# Mutations in a helical minibinder against an FAD-binding domain-containing protein

A leucine on a helix studded with arginines marked the site on the target, an FAD-binding domain-containing protein. It formed part of a hydrophobic patch that continued onto a neighbouring helix and was bordered by positive charge. The starting design was an acidic, three-helix minibinder of 63 residues.

Target sequence: MQTVDVLVVGAGLAGLHTARLLARRELSVLVVDRRRSLSAGIRTTGIFVRRTLEDFDLPDHLLGPGVRDVLLYPPSRCAPIRLTSDRDEYRVADMPGVYEHARRAAESAGARVMLGVRYDGSSAGVVRLEGAEPVRARFIVGADGARSRVARDLGLDVNRRLIVGAELVHPIASGTTTPAFHCVLDPRVAPGYLGWVIDDGHHAHVGVAGYADAMRAGVRHLLDEFAADAPGRTAPTGPVERRGGPIPVGGVLRRLACPAGLLVGDAAGAVSPLTAGGLDPCLRMSELAASVAADYLRTGDEQQLRRYDGGALRSRFRGRLLLRRVLAGIRSPTAAEAAVAALRVGAGRAMAARVLFGDGSFPDAETRRGHRPRNRHAARSAG

Starting binder sequence: MEEFLIDEFREAGEDDDDPEFRRWYRRIEGKVFGLARALARDDEAEVDRLFDIIMNKTDDDDD

In silico complex, binder last:
Amino acid sequence: MQTVDVLVVGAGLAGLHTARLLARRELSVLVVDRRRSLSAGIRTTGIFVRRTLEDFDLPDHLLGPGVRDVLLYPPSRCAPIRLTSDRDEYRVADMPGVYEHARRAAESAGARVMLGVRYDGSSAGVVRLEGAEPVRARFIVGADGARSRVARDLGLDVNRRLIVGAELVHPIASGTTTPAFHCVLDPRVAPGYLGWVIDDGHHAHVGVAGYADAMRAGVRHLLDEFAADAPGRTAPTGPVERRGGPIPVGGVLRRLACPAGLLVGDAAGAVSPLTAGGLDPCLRMSELAASVAADYLRTGDEQQLRRYDGGALRSRFRGRLLLRRVLAGIRSPTAAEAAVAALRVGAGRAMAARVLFGDGSFPDAETRRGHRPRNRHAARSAG
Amino acid sequence: MEEFLIDEFREAGEDDDDPEFRRWYRRIEGKVFGLARALARDDEAEVDRLFDIIMNKTDDDDD
Repeated sequence: MQTVDVLVVGAGLAGLHTARLLARRELSVLVVDRRRSLSAGIRTTGIFVRRTLEDFDLPDHLLGPGVRDVLLYPPSRCAPIRLTSDRDEYRVADMPGVYEHARRAAESAGARVMLGVRYDGSSAGVVRLEGAEPVRARFIVGADGARSRVARDLGLDVNRRLIVGAELVHPIASGTTTPAFHCVLDPRVAPGYLGWVIDDGHHAHVGVAGYADAMRAGVRHLLDEFAADAPGRTAPTGPVERRGGPIPVGGVLRRLACPAGLLVGDAAGAVSPLTAGGLDPCLRMSELAASVAADYLRTGDEQQLRRYDGGALRSRFRGRLLLRRVLAGIRSPTAAEAAVAALRVGAGRAMAARVLFGDGSFPDAETRRGHRPRNRHAARSAG
Repeated sequence: MEEFLIDEFREAGEDDDDPEFRRWYRRIEGKVFGLARALARDDEAEVDRLFDIIMNKTDDDDD
């Protein structure tokens, strides 16, 4: 039976980033994922916010052009609100490339990555795997998504509030107009959340998400209805890929670690409850997770695990959680029309801009503490 | 509009099984209702102030 210091379950961004950081700390790390390819089963649009790109180094060739325009549409699609930042606020990433980059970084640091291998449970440090021999692990990192099996096996907290999202991704003709983020508040296709279109000059992403109990026809059917007339969608020039999956919107979970392991990414609820954005919080929590796990494994001191409580991120998400619940209550097209109208001008418009373009969702990354902000004249409003 | 916003915020703050969230909400409930009133009367400066408190302040900032 093979022995490792850490088994990481899930080869998404959180799992691979955590594995890299642990391997750099000279721990033996094995990553397993049931997928045979990291280009399959992608569950994110891949929209990185500006602060994430400032704090974490991603190769520029994996990132599309900057997006600084957001359009908010009512159910009628009439008179959308255009909100423009004076700087690029989002870039859409080539997520297959991002995962491959993260995999190679983890392997270069000394981690091993086994694809086509499914985590099948653990007991007393022995991990059962489909597609490989059992492994003895001193510590297990659950990076296995919104419905984490590792969380249940370790007796840690599980996500209870989820939405379901789905999207189409396809190539587009180059030379299109300036990219924009189109957001449609339409409870008929996206109850409790929104439909989106983002055209980054290379690919278009068209998606919907919402509460499953209000989506009796299913998210895939509602996606097709939305996509048929989605605003801002450029016609496909090649094959259409489908993505989707559950998204936790209940905020960061409380019991995230125990002597046997810890949770990262969606498994930890590390997703903004308002925007459903998980790419930034997963990186930041993975940084802390790796530090805590390494200190615990080196010293045997269980007090180290208390450092991984999610408190900083949870505190920043409380207001967003409140707003999530308010927006979840907007279930009719008439109410959604009124909501968009309230955001069109004045104080409502200013608040919407603070939500979409603000920096305040995330604690400062330790990896950037010694660096100056690149844009010294831009106001640093949290939002 | 003001009463509608206040009712929506009250329902959202009370509809949670998490005792720590409810405790936080009770601490800032007056500011949440103030935000709803400021939105209803289009008071941009007060919305900016209250939004920052609700969305960006942490438990450490309350101490």

All structures and effects on binding described here were computed with a model, and none was measured.

That leucine, target Leu322, was surrounded by binder Phe9, Phe21, Tyr25 and Val32. Binder Leu39, Val47 and Phe51 covered target Met351, while acidic binder side chains paired with target Arg254, Arg318, Arg325 and Arg354. Each candidate was made from, and compared with, the best design so far, termed the incumbent. Residues numbered up to 63 belong to the binder, and higher numbers to the target.

## V47A and M55Q

Predicted affinity fell with V47A and M55Q, both in helix 3. Val47 had rested against target Ala347 and Met351, whereas alanine only grazed Ala347. Met55 had covered target Gly319, Arg320 and Leu323, but glutamine made only faint contacts and lost the backbone hydrogen bond to Arg320. Reduced hydrophobic burial was a plausible cause, although salt bridges to target Arg318 and Arg325 also disappeared. The starting design remained the incumbent.

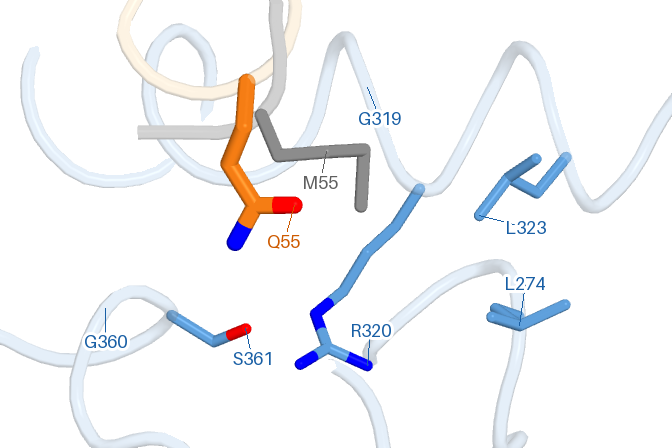
M55Q is shown with the old side chain in gray, the new one in orange, and target residues including Gly319, Arg320 and Leu323 in blue. Here and below, any dashes link polar atoms that lie close in one sampled model; a bond that most other predictions lack is treated as absent in the text.

## F21Y and V47P

The pair F21Y and V47P was predicted to weaken binding severely. Phe21, in helix 2, had lain against target Leu321, Leu322 and Arg325, and Val47 against Ala347 and Met351. The candidate could not be placed reliably, so its contacts were unknown. Proline may have disrupted helix 3, or the tyrosine hydroxyl may have been costly to bury.

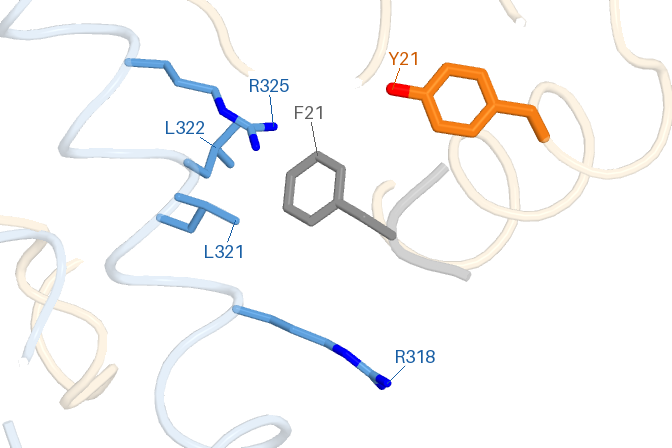
F21Y is shown near target Arg318, Leu321, Leu322 and Arg325, with the candidate overlaid on the incumbent's pose.

## W24F and F51Q

Combining W24F with F51Q was expected to hurt greatly. In the incumbent, Trp24 of helix 2 covered target Arg318 and Gly319, and Phe51 of helix 3 met Met351, Arg354 and Val355. No dependable arrangement emerged for the candidate. A smaller ring and a polar amide would both offer less nonpolar surface, but their effects could not be separated.

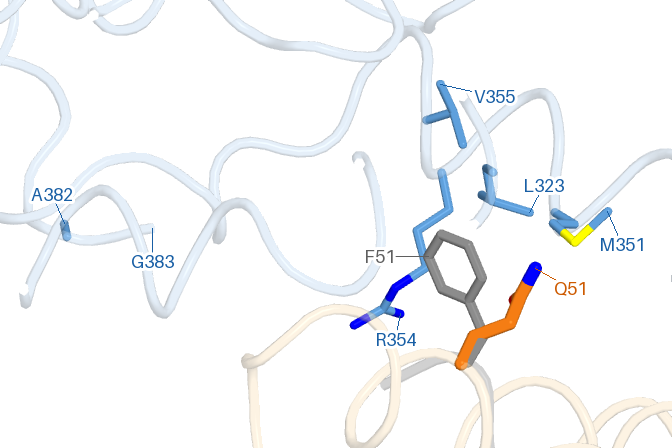
F51Q is shown among target residues including Leu323, Met351, Arg354 and Val355.

## A12G and E20V

With A12G and E20V, predicted affinity fell sharply. Ala12 had fitted against target Arg325 and Val326, while Glu20, in helix 2, formed salt bridges with Arg254 and Arg318. The new binding geometry was uncertain. Valine cannot make those charge pairs, and glycine may also have loosened helix 1.

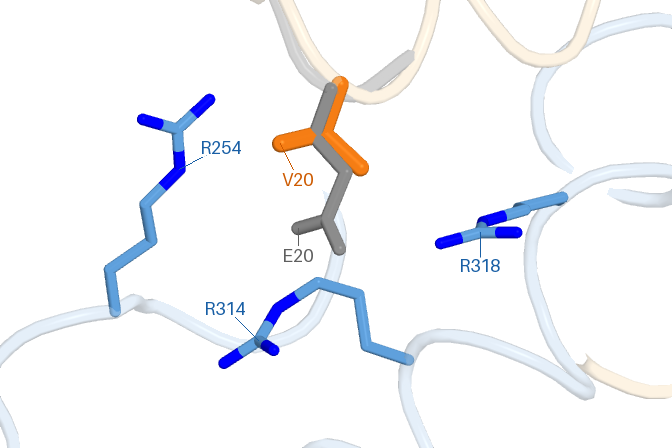
E20V is shown beside target Arg254, Arg314 and Arg318.

## G13F and E44H

The mutations G13F and E44H left predicted affinity about level. Gly13, in helix 1, had scarcely reached target Leu322; phenylalanine engaged both Leu322 and Arg325, but binder Phe9 and Ala12 lost their respective contacts with those residues. In helix 3, His44 kept the glutamate's contact with target Ala347 and exchanged Ala350 for Gly346. Contacts seemed mostly to have been traded, and neither mutation was retained.

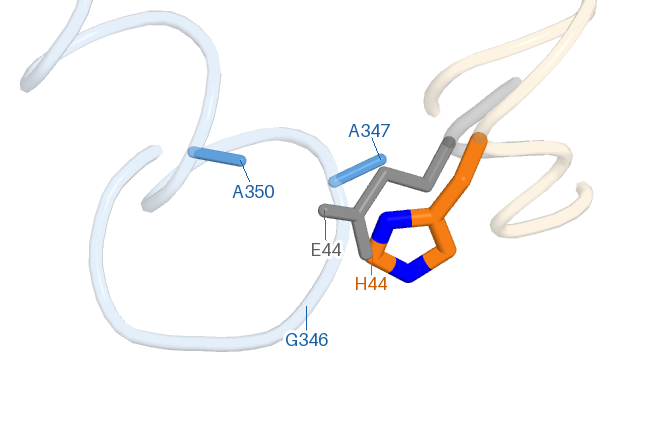
E44H is shown with target Gly346, Ala347 and Ala350.

## V47L and F51I

Together, V47L and F51I were predicted to weaken binding. Leu47 preserved the valine's contacts with target Ala347 and Met351, although binder Leu39 withdrew from Ala347. Ile51 only brushed Met351 and Arg354 and no longer reached Val355. This suggested that hydrophobicity was insufficient at position 51 without the reach of the aromatic ring, though the leucine could have contributed.

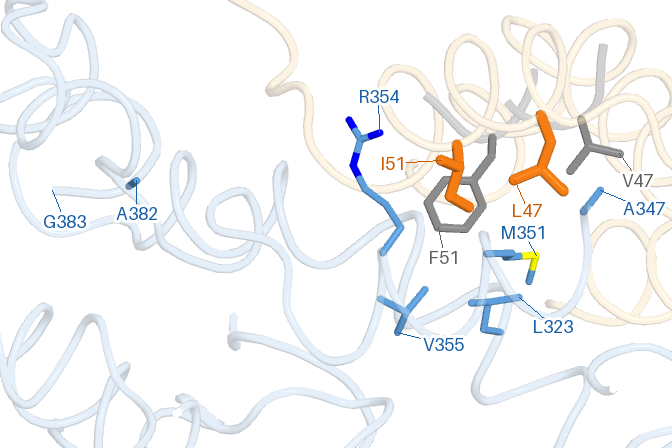
F51I and V47L are shown with target residues including Ala347, Met351, Arg354 and Val355.

## E8M and D16F

The candidate carrying E8M and D16F showed a fall in predicted affinity. Glu8, in helix 1, had grazed target Val326, whereas methionine lay against Leu322 and Arg325 in a shifted pose. Loop residue Asp16 had formed a salt bridge with Arg325, and phenylalanine found no lasting partner. New contacts formed with target Arg318, but binder Phe9 left Val326, Ala12 left Arg325 and Glu20 left Arg254. Either mutation might have caused the displacement.

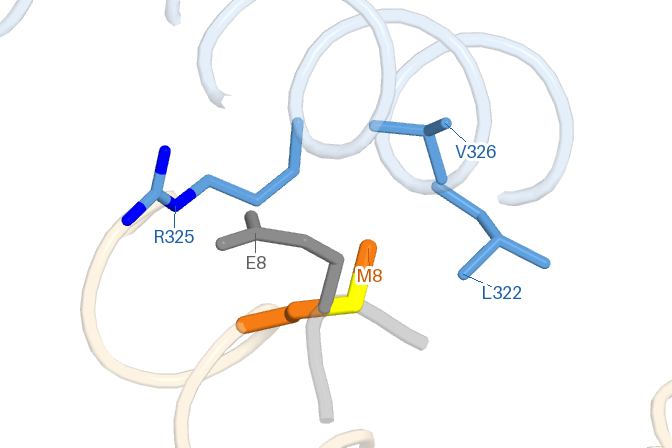
E8M is shown near target Leu322, Arg325 and Val326, with the old binder overlaid on the new pose.

## F21L and V47Y

A large drop in predicted affinity followed F21L and V47Y. No trustworthy placement showed what became of the contacts of Phe21 around target Leu322, or of Val47 with Ala347 and Met351. Leucine may have underfilled the first site, and tyrosine may have crowded the second. The incumbent was still the starting design.

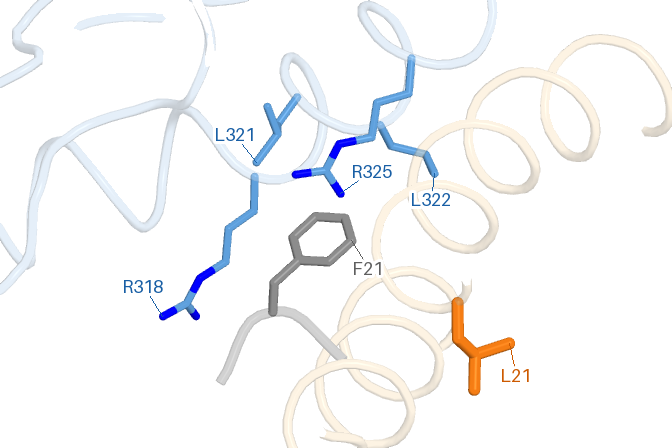
F21L is shown near target Arg318, Leu321, Leu322 and Arg325, with the candidate superimposed on the incumbent's pose.

## E8L and D48N

The pair E8L and D48N was predicted to strengthen binding. Where Glu8 had only skimmed target Val326, leucine settled against Val326, Gly329 and Ile330, and binder Phe4 gained contacts with Ala335, Ala338 and Ala339. Asn48, in helix 3, gave up the aspartate's salt bridge to target Arg354 and barely reached that residue. Binder Phe9 also left Leu322, Leu39 left Ala347, and Met55 lost its hydrogen bond to Arg320.

Better seating of helix 1 on a nonpolar surface probably outweighed these losses, although neither mutation was tested alone. Both were carried forward in the new incumbent.

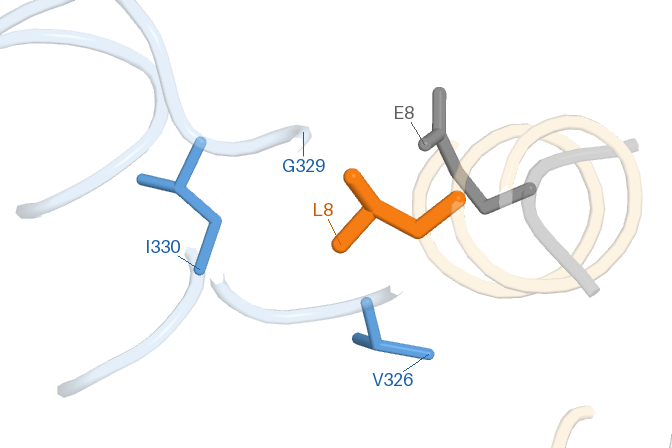
E8L is shown with target Val326, Gly329 and Ile330.

## L5F and K57Y

Adding L5F and K57Y was expected to hurt. In helix 1, Phe5 made fuller contact with target Ala342 than leucine had, but binder Met1 lost its own contact there. Lys57, in the terminal loop, had no persistent partner, and tyrosine merely brushed target Ser315. Binder Asp59 gained a salt bridge to Arg318 and Arg27 moved away from that like charge, while Asp18 lost its bridge to Arg325. These mixed changes did not clearly explain the result.

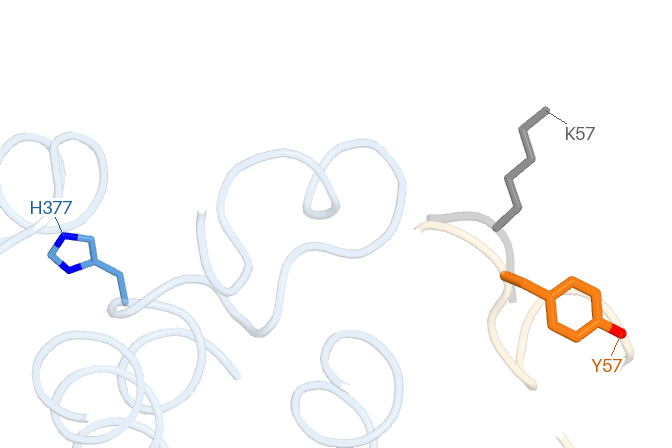
K57Y is shown with target His377.

## M55F and K57Y

Predicted affinity was essentially unchanged by M55F and K57Y. Phe55 kept the methionine's contacts with target Gly319 and Leu323, though not Arg320, and Tyr57 again reached only faintly toward Ser315. Elsewhere, binder Asn48 gained a backbone hydrogen bond to Arg354, and Leu8 lost contact with Gly329. Position 55 appeared to tolerate another large hydrophobic residue, but the incumbent was kept.

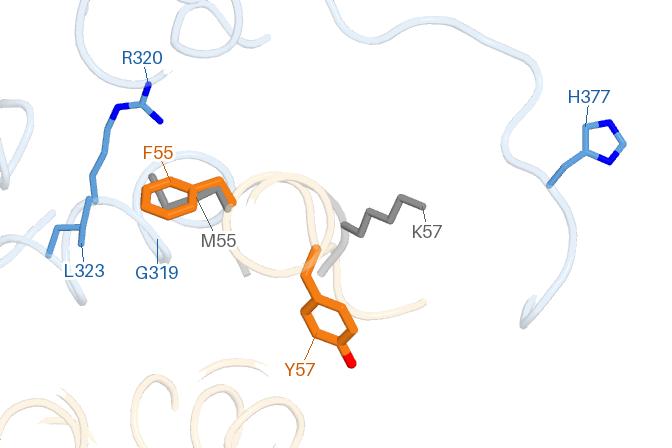
M55F and K57Y are shown with target Gly319, Arg320, Leu323 and His377.

## F9Y and V32I

With F9Y and V32I, binding was predicted to weaken. Residue 9 still met target Val326, and residue 32, in helix 2, still met Leu322. Only binder Phe4's contact with Ala339 was lost, so the contacts explained little. The added hydroxyl or methyl group may have strained closely fitted helices.

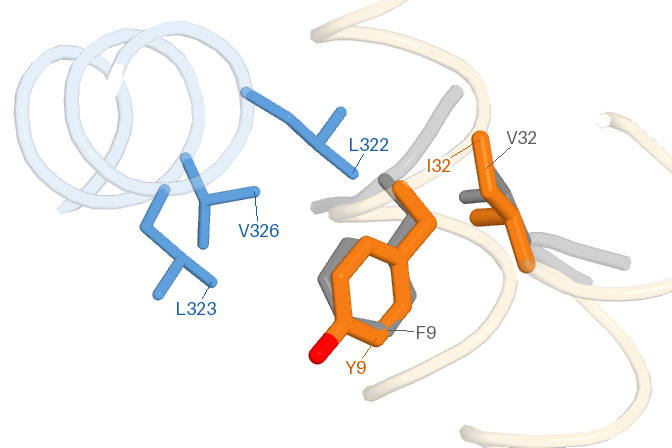
F9Y and V32I are shown with target Leu322, Leu323 and Val326.

## K57A and D62P

Predicted affinity rose with K57A and D62P, both in the terminal loop. Unlike the lysine, Ala57 lightly touched target Ser315 and Arg318. Proline abolished the salt bridge from Asp62 to Arg318 and made no stable contact, but binder Asp59 took over that pairing, and Arg27 no longer sat close to Arg318.

A more favorable arrangement of charge was one possible explanation. However, the same changes at Asp59 and Arg27 had accompanied the fall with L5F and K57Y, so they did not guarantee a gain. Both mutations entered the incumbent, their separate contributions unresolved.

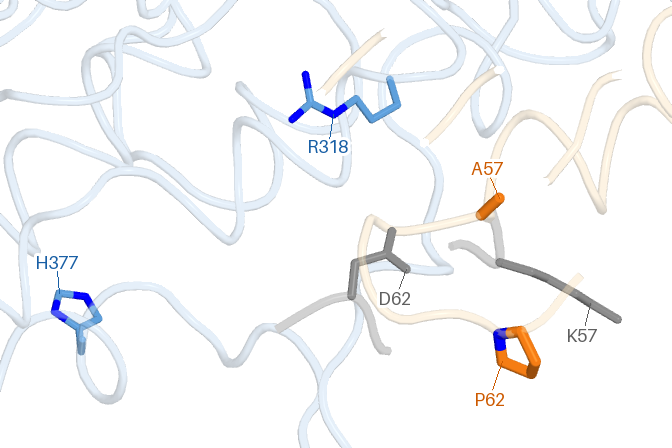
K57A and D62P are shown with target Arg318 and His377.

## D52E and I54R

The helix 3 mutations D52E and I54R were expected to hurt severely. Glu52 retained the aspartate's salt bridge to target Arg354 and also lay against that residue. Ile54 had been at the fringe of Gly319 and Leu322; arginine grazed only Gly319, with which binder Trp24 lost contact. These changes were modest for so large a fall, which might instead have reflected a charge introduced among the binder's hydrophobic residues. Neither mutation was kept.

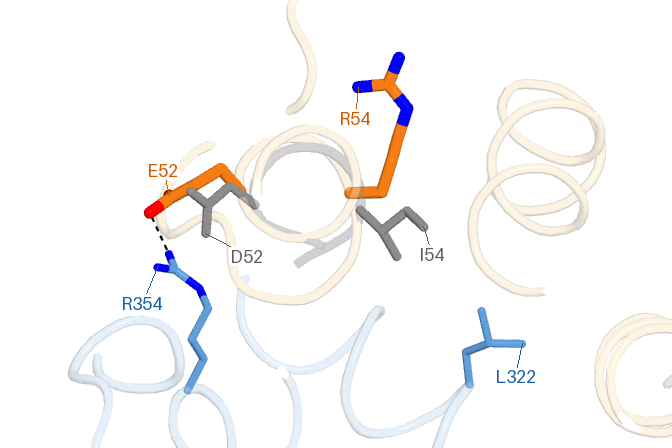
D52E and I54R are shown with target Leu322 and Arg354.

## The resulting design

The best design overall carried E8L, D48N, K57A and D62P. Its interface was modelled with confidence, and its predicted binding was far stronger than that of the starting design.

Final binder sequence: MEEFLIDLFREAGEDDDDPEFRRWYRRIEGKVFGLARALARDDEAEVNRLFDIIMNATDDDPD

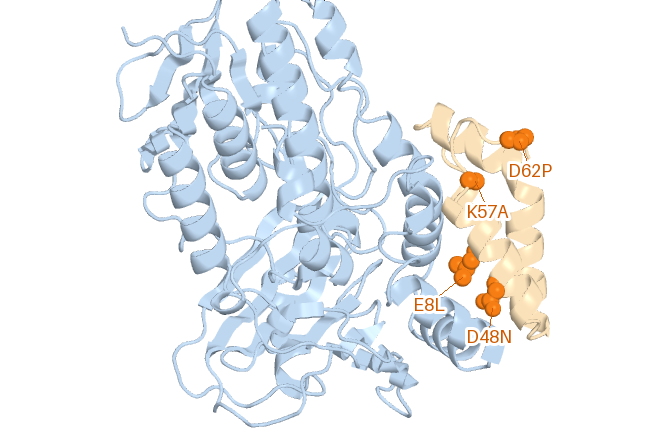
The whole final complex is shown with the target in pale blue, the binder in pale orange, and the side chains that differ from the start as orange spheres.

## What the predictions favored

Because mutations came in pairs, preferences at single positions remained inferences. The predictions favored a hydrophobic centre, with binder Phe21, Trp24, Tyr25 and Val32 around target Leu322, and a compact Val47 and aromatic Phe51 against Met351. Position 55 accommodated methionine or phenylalanine beside target Leu323. Along helix 1, the favored combination placed Leu8, Phe9 and Ala12 around target Val326, with Phe4 on the nearby alanines.

At the rim, the predictions favored acidic binder residues facing target arginines: Glu20 with Arg254 and Arg318, Asp15 and Asp18 with Arg325, Asp52 with Arg354, and Asp59 with Arg318. Neutral residues were acceptable at positions 48, 57 and 62. The predictions argued against smaller or more polar replacements for the central aromatics, any tested substitute for Val47, glycine or proline within the contact helices, hydrophobic replacements for Asp16 or Glu20, and a positive charge at position 54.